Nanobody against a Bacillota phosphoenolpyruvate–glycerone phosphotransferase: which side chains suit this helical site?

The residue to notice here is an aspartate on a helix of the target. Backbone and side chains from two of the nanobody's loops converge on it, with small residues, a few greasy patches and some charged neighbors around it. The target is phosphoenolpyruvate–glycerone phosphotransferase from Bacillota, and the sequence below may be one domain of it. Every structure and verdict here is a prediction model's opinion of the interface; nothing was measured at the bench.

Target sequence: MGFQLSSKDYAEYIKLAAAKIHENGDYVTALDSATGDGDHWSNINMGFEKLVEAIPELEAMNLFDEFKKIGMIMMSVIGGSSGVLYGSAYIGAAKVLKNRDIIENQDMCNILEAMLEAIMARGNAQPGFKTMIDSLHPAVECYKDCIAKGLSEKKTLSLVKSAAVDGAQSTAAMEAVRGRACYQSNKGIGHLDPGAVTMSYQIETLMDYIAARL
Starting nanobody: QVQLVESGGGLVQAGGSLRLSCAASRRTFRTYAIAWFRQAPGKEREFVAKIFAGGILITYGDSVKGRFTISRDNAEYLVYLQMDSLKPEDTAVYYCAASKGYTFDDSEGVYDYWGQGTQVTVSS

The two are predicted to dock like this:
């Protein structure tokens, strides 16, 4: 059968995502300083540190309550617009998980899609605006296409990971529509969006975590 | 309007190599995936390779996997198809095409823009 993730499994992933973000602080801050305020990494890292502290509680919850709690923590702790966007993403995704004890392949696709929809609605943003959406949207499109084509879960996870990273990389060629970068003369062209990069870290870590458990 | 222009075609002996180039407008190169297709006489167009906007996600048709390599040069707005170990069966007109989105649908209808093609002839 395919992969199955419990609330405990998702909490384990959170620990790995937090480590990935923590380890890349200098790089993300350098990206952010080129086009932004230089505080994106510290804001997101603080949120993930709080999530790690909450793991004993999170892993004891059902999936619906776990995702709601993650969203509430991120909304309250992460500064700037990222807190509201990540909070909205997880609260929106929790709806997918009502009355579910495990996450399977189709559930994971639906979770990521719900996160995307929530971020787009809350941030009033679209693909191509040079934001975190530019990593998540490719991942969601790719996931839906892989499921529609009946690809194996192993292949699907690999392609979704690559799509998230490809999307984040493509932000270097985009003009910013939001944030400080949109006031630069070049609108941020030539620079990666730090929000897309940190989103790609989360998606990459999640896909790798699931793939290791197949 | 988006404009795609192929170059680098020609005559080569079996076992040889060629490198095709696809020159795209700045807007197309930034946000579009670029693919290569080919059409041999009397046959339908066949998907060859695709490289997505970030240069990370790449797919190949089964008949060319391991022999062809697609790459992109964002500074020059070019996409290349390096064709190695060429066979007479690779003889075709090669087209570059552009599409939006992250899909592995290789049908012609998915692609918004097409070049005029460049001839590759592989002699035995």
């Amino acid at each position: 059968m395919g992969f199955q993730l419990s609330s405990k499994d998702y909490a384990e992933y959170i620990k790995l995502a937090a480590a990935k973000i923590h380890e890349n602080g200098d790089y993300v801050t350098a990206l952010d300083s080129a086009t932004g305020d230089g505080d994106h990494w510290s804001n997101i890292n603080m949120g993930f540190e709080k999530l790690v502290e909450a793991i004993p509680e999170l892993e004891a919850m059902n999936l619906f309550d776990e995702f709601k709690k993650i969203g509430m923590i991120m909304m309250s702790v992460i500064g700037g617009s990222s807190g509201v966007l990540y909070g909205s993403a997880y609260i929106g995704a929790a709806k997918v998980l009502k009355n579910r004890d495990i996450i399977e392949n189709q559930d994971m696709c639906n979770i990521l899609e719900a996160m995307l929809e929530a971020i787009m609605a809350r941030g009033n943003a679209q693909p191509g605006f040079k934001t975190m959406i530019d990593s998540l949207h490719p991942a969601v499109e790719c996931y839906k296409d892989c499921i529609a084509k009946g690809l194996s879960e192993k292949k699907t996870l690999s392609l979704v990971k690559s799509a998230a990273v490809d999307g984040a990389q493509s932000t270097a060629a985009m003009e910013a529509v939001r944030g400080r970068a949109c006031y630069q003369s070049n609108k941020g062209i030539g620079h990666l969006d730090p929000g897309a990069v940190t989103m790609s870290y989360q998606i990459e870590t999640l896909m790798d975590y699931i793939a290791a458990r197949l | 309007q988006v404009q795609l222009v192929e170059s680098g075609g020609g005559l080569v002996q079996a076992g040889g190599s060629l490198r095709l180039s696809c020159a795209a407008s700045r807007r197309t190169f930034r946000t579009y995936a670029i693919a290569w297709f080919r059409q041999a006489p009397g046959k339908e167009r066949e998907f060859v390779a695709k490289i997505f906007a970030g240069g990370i996600l790449i797919t190949y048709g089964d008949s060319v996997k391991g022999r062809f390599t697609i790459s992109r040069d964002n500074a020059e707005y070019l996409v290349y198809l390096q064709m190695d170990s060429l066979k007479p069966e690779d003889t075709a007109v090669y087209y570059c095409a552009a599409s939006k989105g992250y899909t592995f649908d290789d049908s012609e209808g998915v692609y918004d823009y097409w070049g005029q093609g460049t001839q590759v002839t592989v002699s035995s």

Numbering is sequential along each chain, not a standard antibody scheme. The aspartate is the target's Asp166. In the starting design, CDR2 residues Gly54, Gly55, Ile56 and Leu57 all hydrogen-bond to it through their backbones. Ile56 also packs on the target's Val165, and Leu57 on its Ser162 and Ala163. From CDR3, Tyr102 packs on the target's Pro138, Ala163 and Asp166 and hydrogen-bonds to Asp166 and Glu141, Thr103 hydrogen-bonds to Asp145, and Phe104 packs on Cys142, Cys146 and Leu159. Arg30 in CDR1 packs on Ala173.

The first variant is G54H+I56K, both in CDR2. It is expected to be a much weaker binder, so the starting design stays the working design. Gly54 and Ile56 both sat against Asp166, and the model no longer settles on a placement for either replacement. A likely factor is that Lys puts a charge where Ile had greasy packing on Val165, though the two mutations can't be separated.

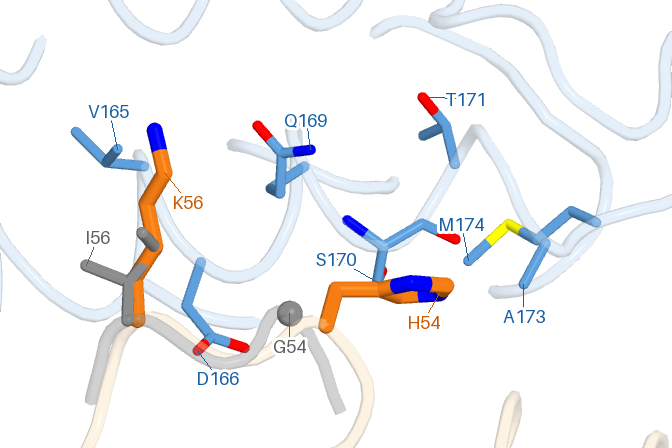
Close-up of G54H and I56K laid onto the earlier design's pose, with the old side chains in gray, the new ones in orange and target residues including Val165, Asp166 and Gln169 in blue. Each close-up shows one of several predicted models, with close polar atoms joined by dashes; the description keeps to bonds found in a majority of the models.

Next comes Y102H+D105Q in CDR3. This one is expected to be a weaker binder, by a plain margin rather than a huge one, and isn't kept. His102 still packs on Pro138 and hydrogen-bonds to Asp166, but the packing on Ala163 and the backbone hydrogen bond to Glu141 are gone. Residue 105 only grazed Asp145 and Lys149 before, and Gln105 has no steady contact. The smaller His ring probably fills the space less well than Tyr.

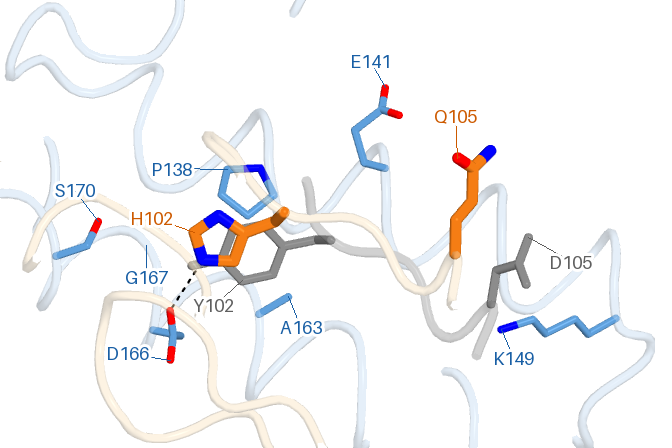
Close-up of Y102H and D105Q, with the target's Pro138, Glu141, Lys149, Ala163 and Asp166 among the residues drawn.

A53G+Y102A trims one side chain in CDR2 and one in CDR3. The prediction is a much weaker binder, and the working design is unchanged. Ala53 made only slight contact with Asp166 and Ser170, whereas Tyr102 had packing and hydrogen bonds to lose. Ala has neither a ring nor a polar group to replace them, which may be why the model can't place the loop with confidence.

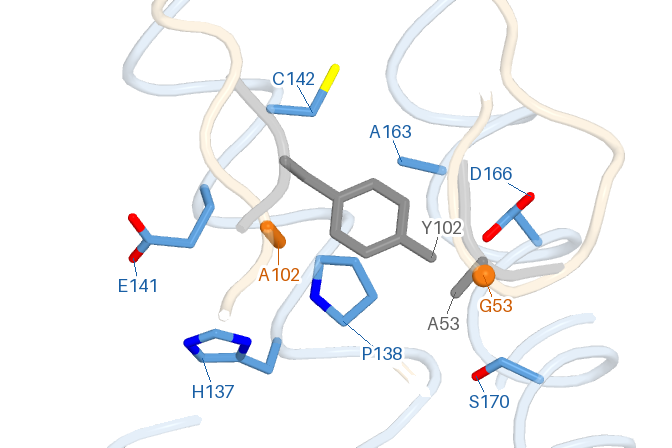
Close-up of A53G and Y102A, with the target's Pro138, Glu141, Ala163, Asp166 and Ser170 among the residues drawn.

G54P+I56Q returns to the two CDR2 positions of the first variant. Again the expected binding is much weaker, and the mutations are dropped. The earlier backbone hydrogen bonds to Asp166 can no longer be read with any confidence. Pro is rigid and Gln is polar where Ile was greasy; either could plausibly hurt, and the pair doesn't say which does.

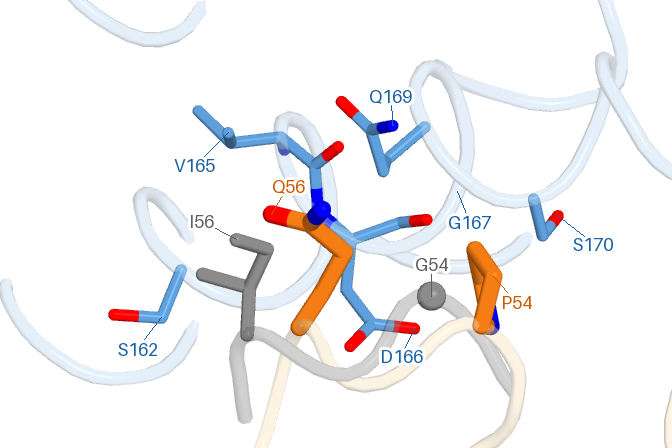
Close-up of G54P and I56Q laid onto the earlier design's pose, with the target's Ser162, Val165, Asp166 and Gln169 among the residues drawn.

R30P+G54K+I56Y+G101K changes all three CDRs at once. Much weaker binding is expected, and nothing is carried over. Arg30 had packed on Ala173, Gly54 and Ile56 had held Asp166, and Gly101 had only brushed Glu141. None of the four new residues gets a reliable placement. The new side chains at 54 and 56 are both larger than the old ones, so crowding is a reasonable guess, but four mutations together can't assign blame.

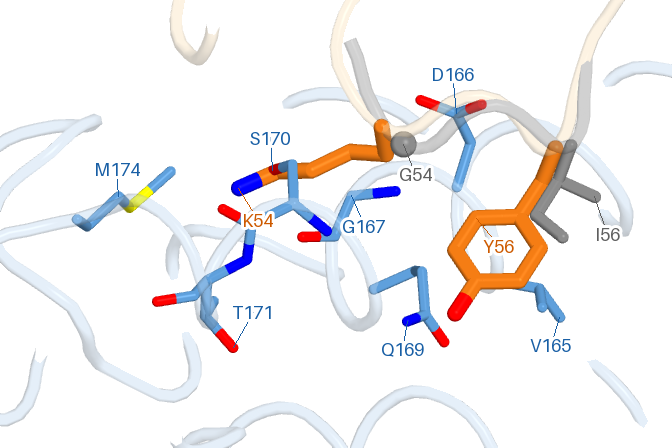
Close-up of G54K and I56Y laid onto the earlier design's pose, with the target's Val165, Asp166, Gln169 and Ser170 among the residues drawn.

F52Y+I56S+Y102R+T103N spans CDR2 and CDR3. Here too the variant is expected to be a far weaker binder, and the working design stands. Phe52 was only skimming Asp166, but Ile56 and Tyr102 were major contacts and Thr103 hydrogen-bonded to Asp145. The model has no dependable arrangement for the new set. Ser is smaller and more polar than Ile, so lost greasy packing may contribute.

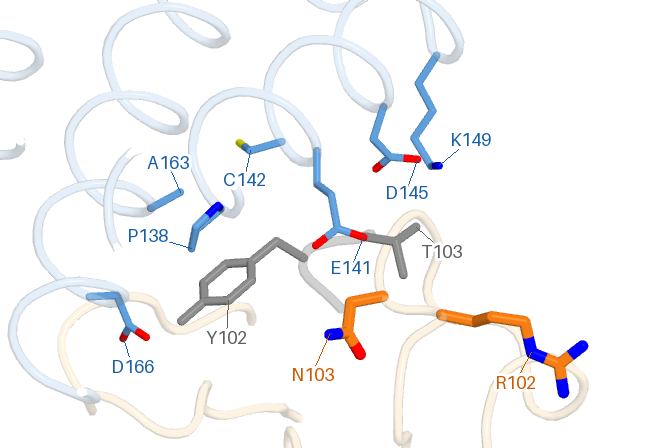
Close-up of Y102R and T103N laid onto the earlier design's pose, with the target's Pro138, Glu141, Asp145 and Asp166 among the residues drawn.

G54A+D105S pairs a small CDR2 change with one in CDR3. This variant is expected to be a stronger binder and becomes the working design. Ala54 keeps the backbone hydrogen bond to Asp166 and adds packing on Asp166 and Gln169, probably because its methyl group offers a little surface that Gly lacks. Ser105 has no steady contact. Elsewhere, Ala53 gains a backbone hydrogen bond to Asp166, and Tyr102 now hydrogen-bonds to Ser170 and to the backbone of Gly167.

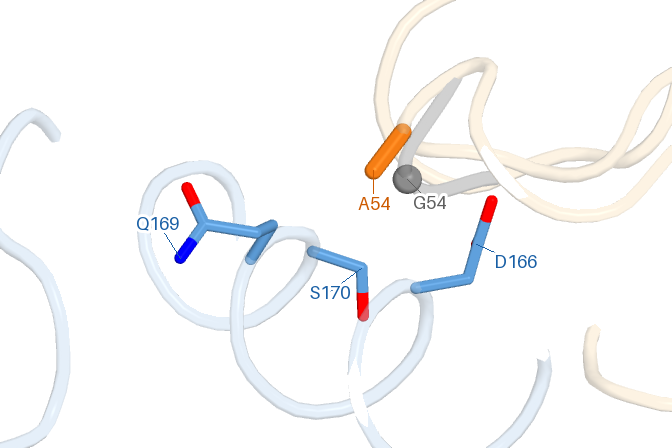
Close-up of G54A, with the target's Asp166, Gln169 and Ser170 drawn.

I56V+Y102F looks conservative on paper. Even so, it is expected to be a much weaker binder, and both mutations are left behind. Val56 keeps most of Ile56's contacts, including the backbone hydrogen bond to Asp166, and loses only the packing on Gln169. Phe102 packs on His137, Pro138 and Glu141 but drops the hydrogen bonds to Asp166, Gly167 and Ser170, and the whole pose shifts. Phe has no hydroxyl, which likely explains those lost bonds.

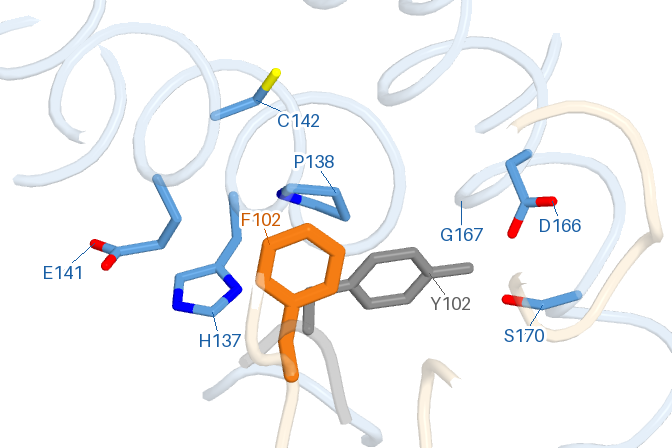
Close-up of Y102F, with the target's His137, Pro138, Glu141, Asp166, Gly167 and Ser170 among the residues drawn.

R30Y+F104W swaps a CDR1 residue and an aromatic in CDR3. The forecast is much weaker binding, so the working design keeps Arg30 and Phe104. Arg30 was by now only grazing Ala173, while Phe104 packed on Glu141, Cys142 and Asp145. Neither new residue is placed with confidence. Trp is bulkier than Phe and may not fit the same space, though R30Y could also play a part.

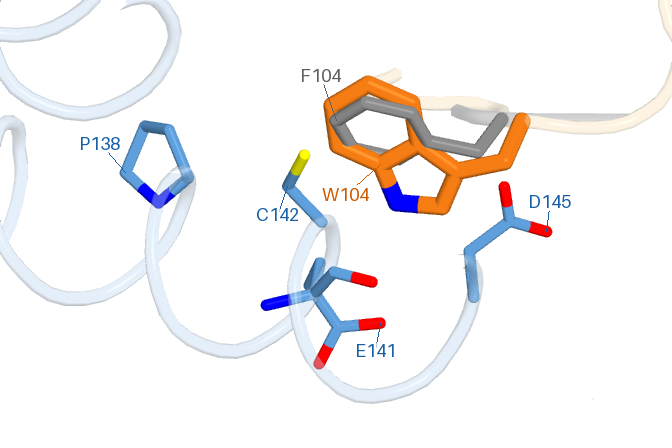
Close-up of F104W laid onto the earlier design's pose, with the target's Pro138, Glu141, Cys142 and Asp145 drawn.

F52W+A53L enlarges two neighboring CDR2 side chains. A stronger binder is expected, and both mutations join the working design. Trp52 makes the same slight contact with Asp166 that Phe52 did. Leu53 keeps the backbone hydrogen bond to Asp166 and adds packing on Ser170, probably because it reaches further than Ala. That is the visible gain, but the two were not tested apart.

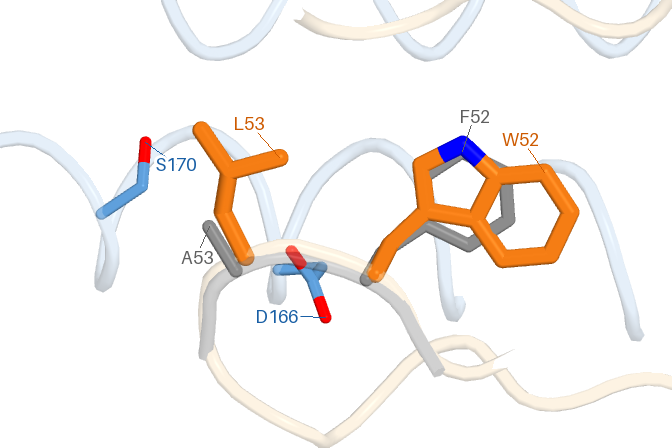
Close-up of F52W and A53L, with the target's Asp166 and Ser170 drawn.

A54L+D106L puts Leu at one CDR2 and one CDR3 position. It is expected to be a much weaker binder and is set aside. Ala54 had its backbone hydrogen bond to Asp166 and its packing on Gln169, and Asp106 had a salt bridge with the target's Lys149. Leu carries no charge, so it can't form that salt bridge; the extra bulk at 54 may matter as well.

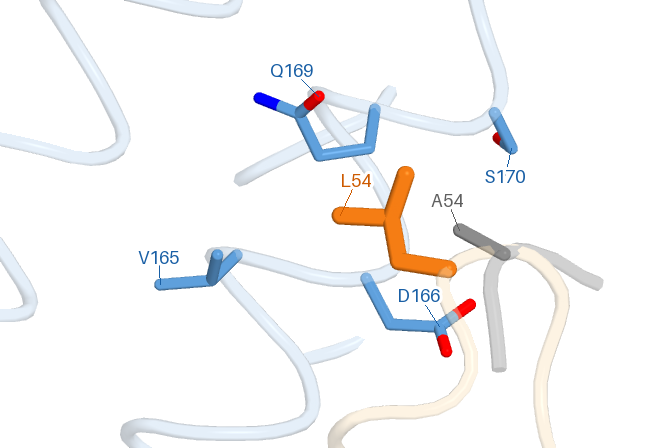
Close-up of A54L laid onto the earlier design's pose, with the target's Val165, Asp166, Gln169 and Ser170 drawn.

I34M+S99V+S105D+D112A touches one CDR1 and three CDR3 positions, with S105D restoring the original Asp. The model expects a stronger binder, and all four mutations are adopted. None of these positions has a steady contact with the target before or after, so the contacts don't explain the gain. An effect within the nanobody itself is possible, but nothing here shows it.

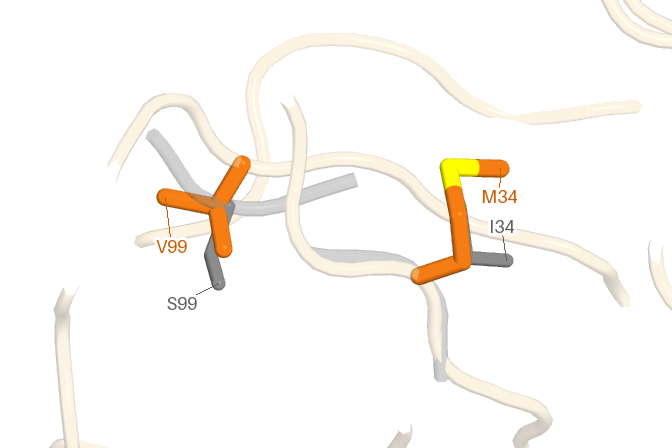
Close-up of I34M and S99V, with no target residue close enough to be drawn.

T59P+Y102H brings His back to position 102, now with a CDR2 change. Much weaker binding is expected, and the working design keeps Thr59 and Tyr102. Thr59 had only slight contact with Leu159, and Pro59 has none that holds. His102 retains packing on Pro138 and a hydrogen bond to Asp166, but not the bonds to Gly167 and Ser170. Trp52 gains packing on Ala163 and Asp166, while Leu57 loses its packing on Leu159 and Asp166. The smaller ring again seems a poorer substitute for Tyr.

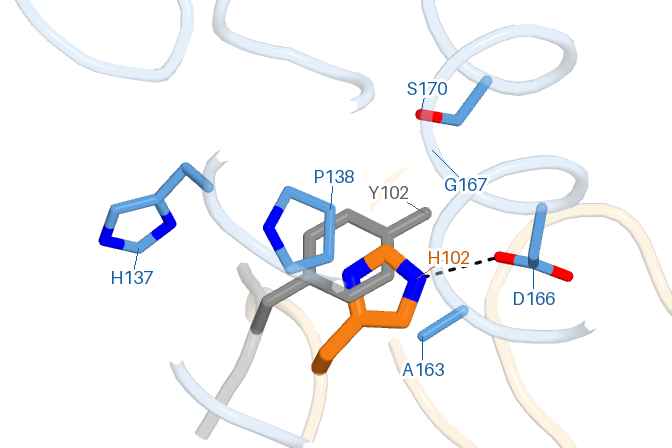
Close-up of Y102H, with the target's His137, Pro138, Asp166, Gly167 and Ser170 among the residues drawn.

L53S+G55F alters two adjacent contact positions in CDR2. The variant is expected to bind much more weakly and is not kept. Both residues had backbone hydrogen bonds to Asp166, and Leu53 also packed on Ser170. The model finds no trustworthy placement for either replacement. Phe is far larger than Gly, so crowding is a fair inference, while Ser gives up Leu's greasy surface.

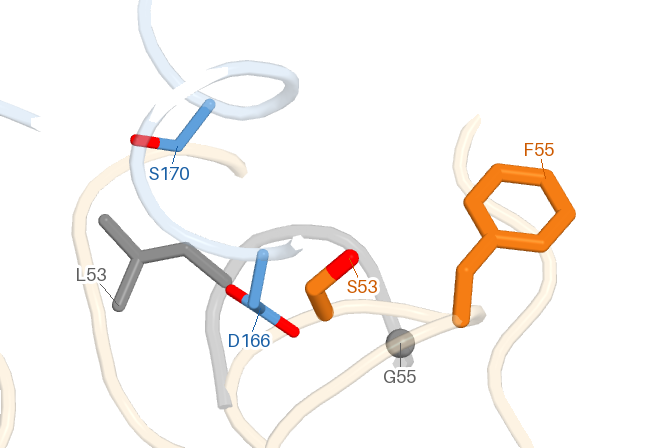
Close-up of L53S and G55F laid onto the earlier design's pose, with the target's Asp166 and Ser170 drawn.

L57F+Y102S joins a larger CDR2 side chain to a smaller CDR3 one. It is expected to be a much weaker binder, leaving the working design as it was. Phe57 keeps all of Leu57's contacts and adds packing on Cys142, and Trp52 gains packing on Pro138, Ala163 and Asp166. Ser102, however, has no steady contact at all. Ser is too small to replace Tyr's ring, and the added packing apparently doesn't make up for that.

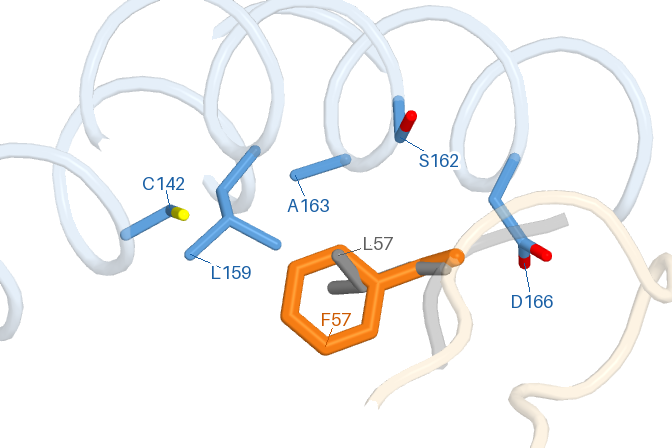
Close-up of L57F, with the target's Cys142, Leu159, Ser162, Ala163 and Asp166 drawn.

The best design overall is therefore the one carrying I34M, F52W, A53L, G54A, S99V and D112A, and it is expected to be a much stronger binder than the starting nanobody.

Final nanobody: QVQLVESGGGLVQAGGSLRLSCAASRRTFRTYAMAWFRQAPGKEREFVAKIWLAGILITYGDSVKGRFTISRDNAEYLVYLQMDSLKPEDTAVYYCAAVKGYTFDDSEGVYAYWGQGTQVTVSS

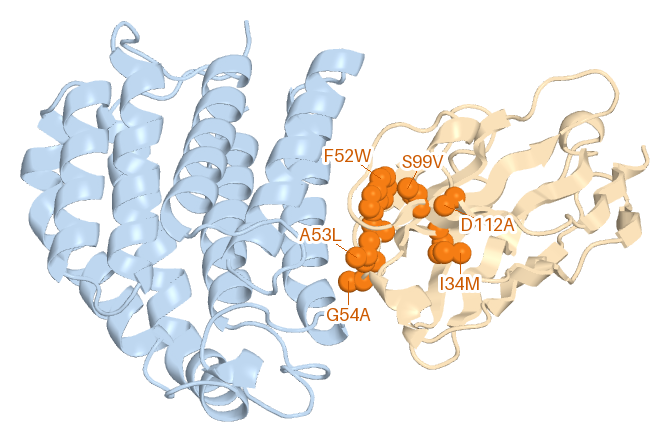
The whole final complex, with the target in pale blue, the nanobody in pale orange and the side chains that differ from the start shown as orange spheres.

What the predictions favor is a CDR2 that lies close to Asp166, with residues 53 to 57 all giving it backbone hydrogen bonds. Position 54 wants to be very small: Ala appears in a stronger variant, while His, Pro, Lys and Leu all appear in much weaker ones. Gly55 is best left alone, on the evidence of one paired test with Phe. Position 53 seems to suit a medium greasy side chain such as Leu, which reaches Ser170. Ile56 and Leu57 supply greasy packing; every replacement tried at 56 came in a weaker variant, but always with company, and Phe at 57 kept its contacts, so its own effect is unknown.

In CDR3, Tyr102 is the side chain to protect. It offers both a ring for Pro138 and a hydroxyl for hydrogen bonding, and His, Ala, Arg, Phe and Ser all came in weaker variants, though never alone. Keep Phe104 for its packing near Cys142 and an acid at 106 to pair with Lys149, with the caution that each was tested only once and in a pair. Position 105 looks permissive, since both Ser and Asp occur in improved designs. Avoid bulk at 54 and 55, and avoid stripping the ring or hydroxyl from 102. One untested spot remains: the nanobody's Lys65 sits near the target's Lys155, a like-charge pairing that a neutral or acidic residue might relieve.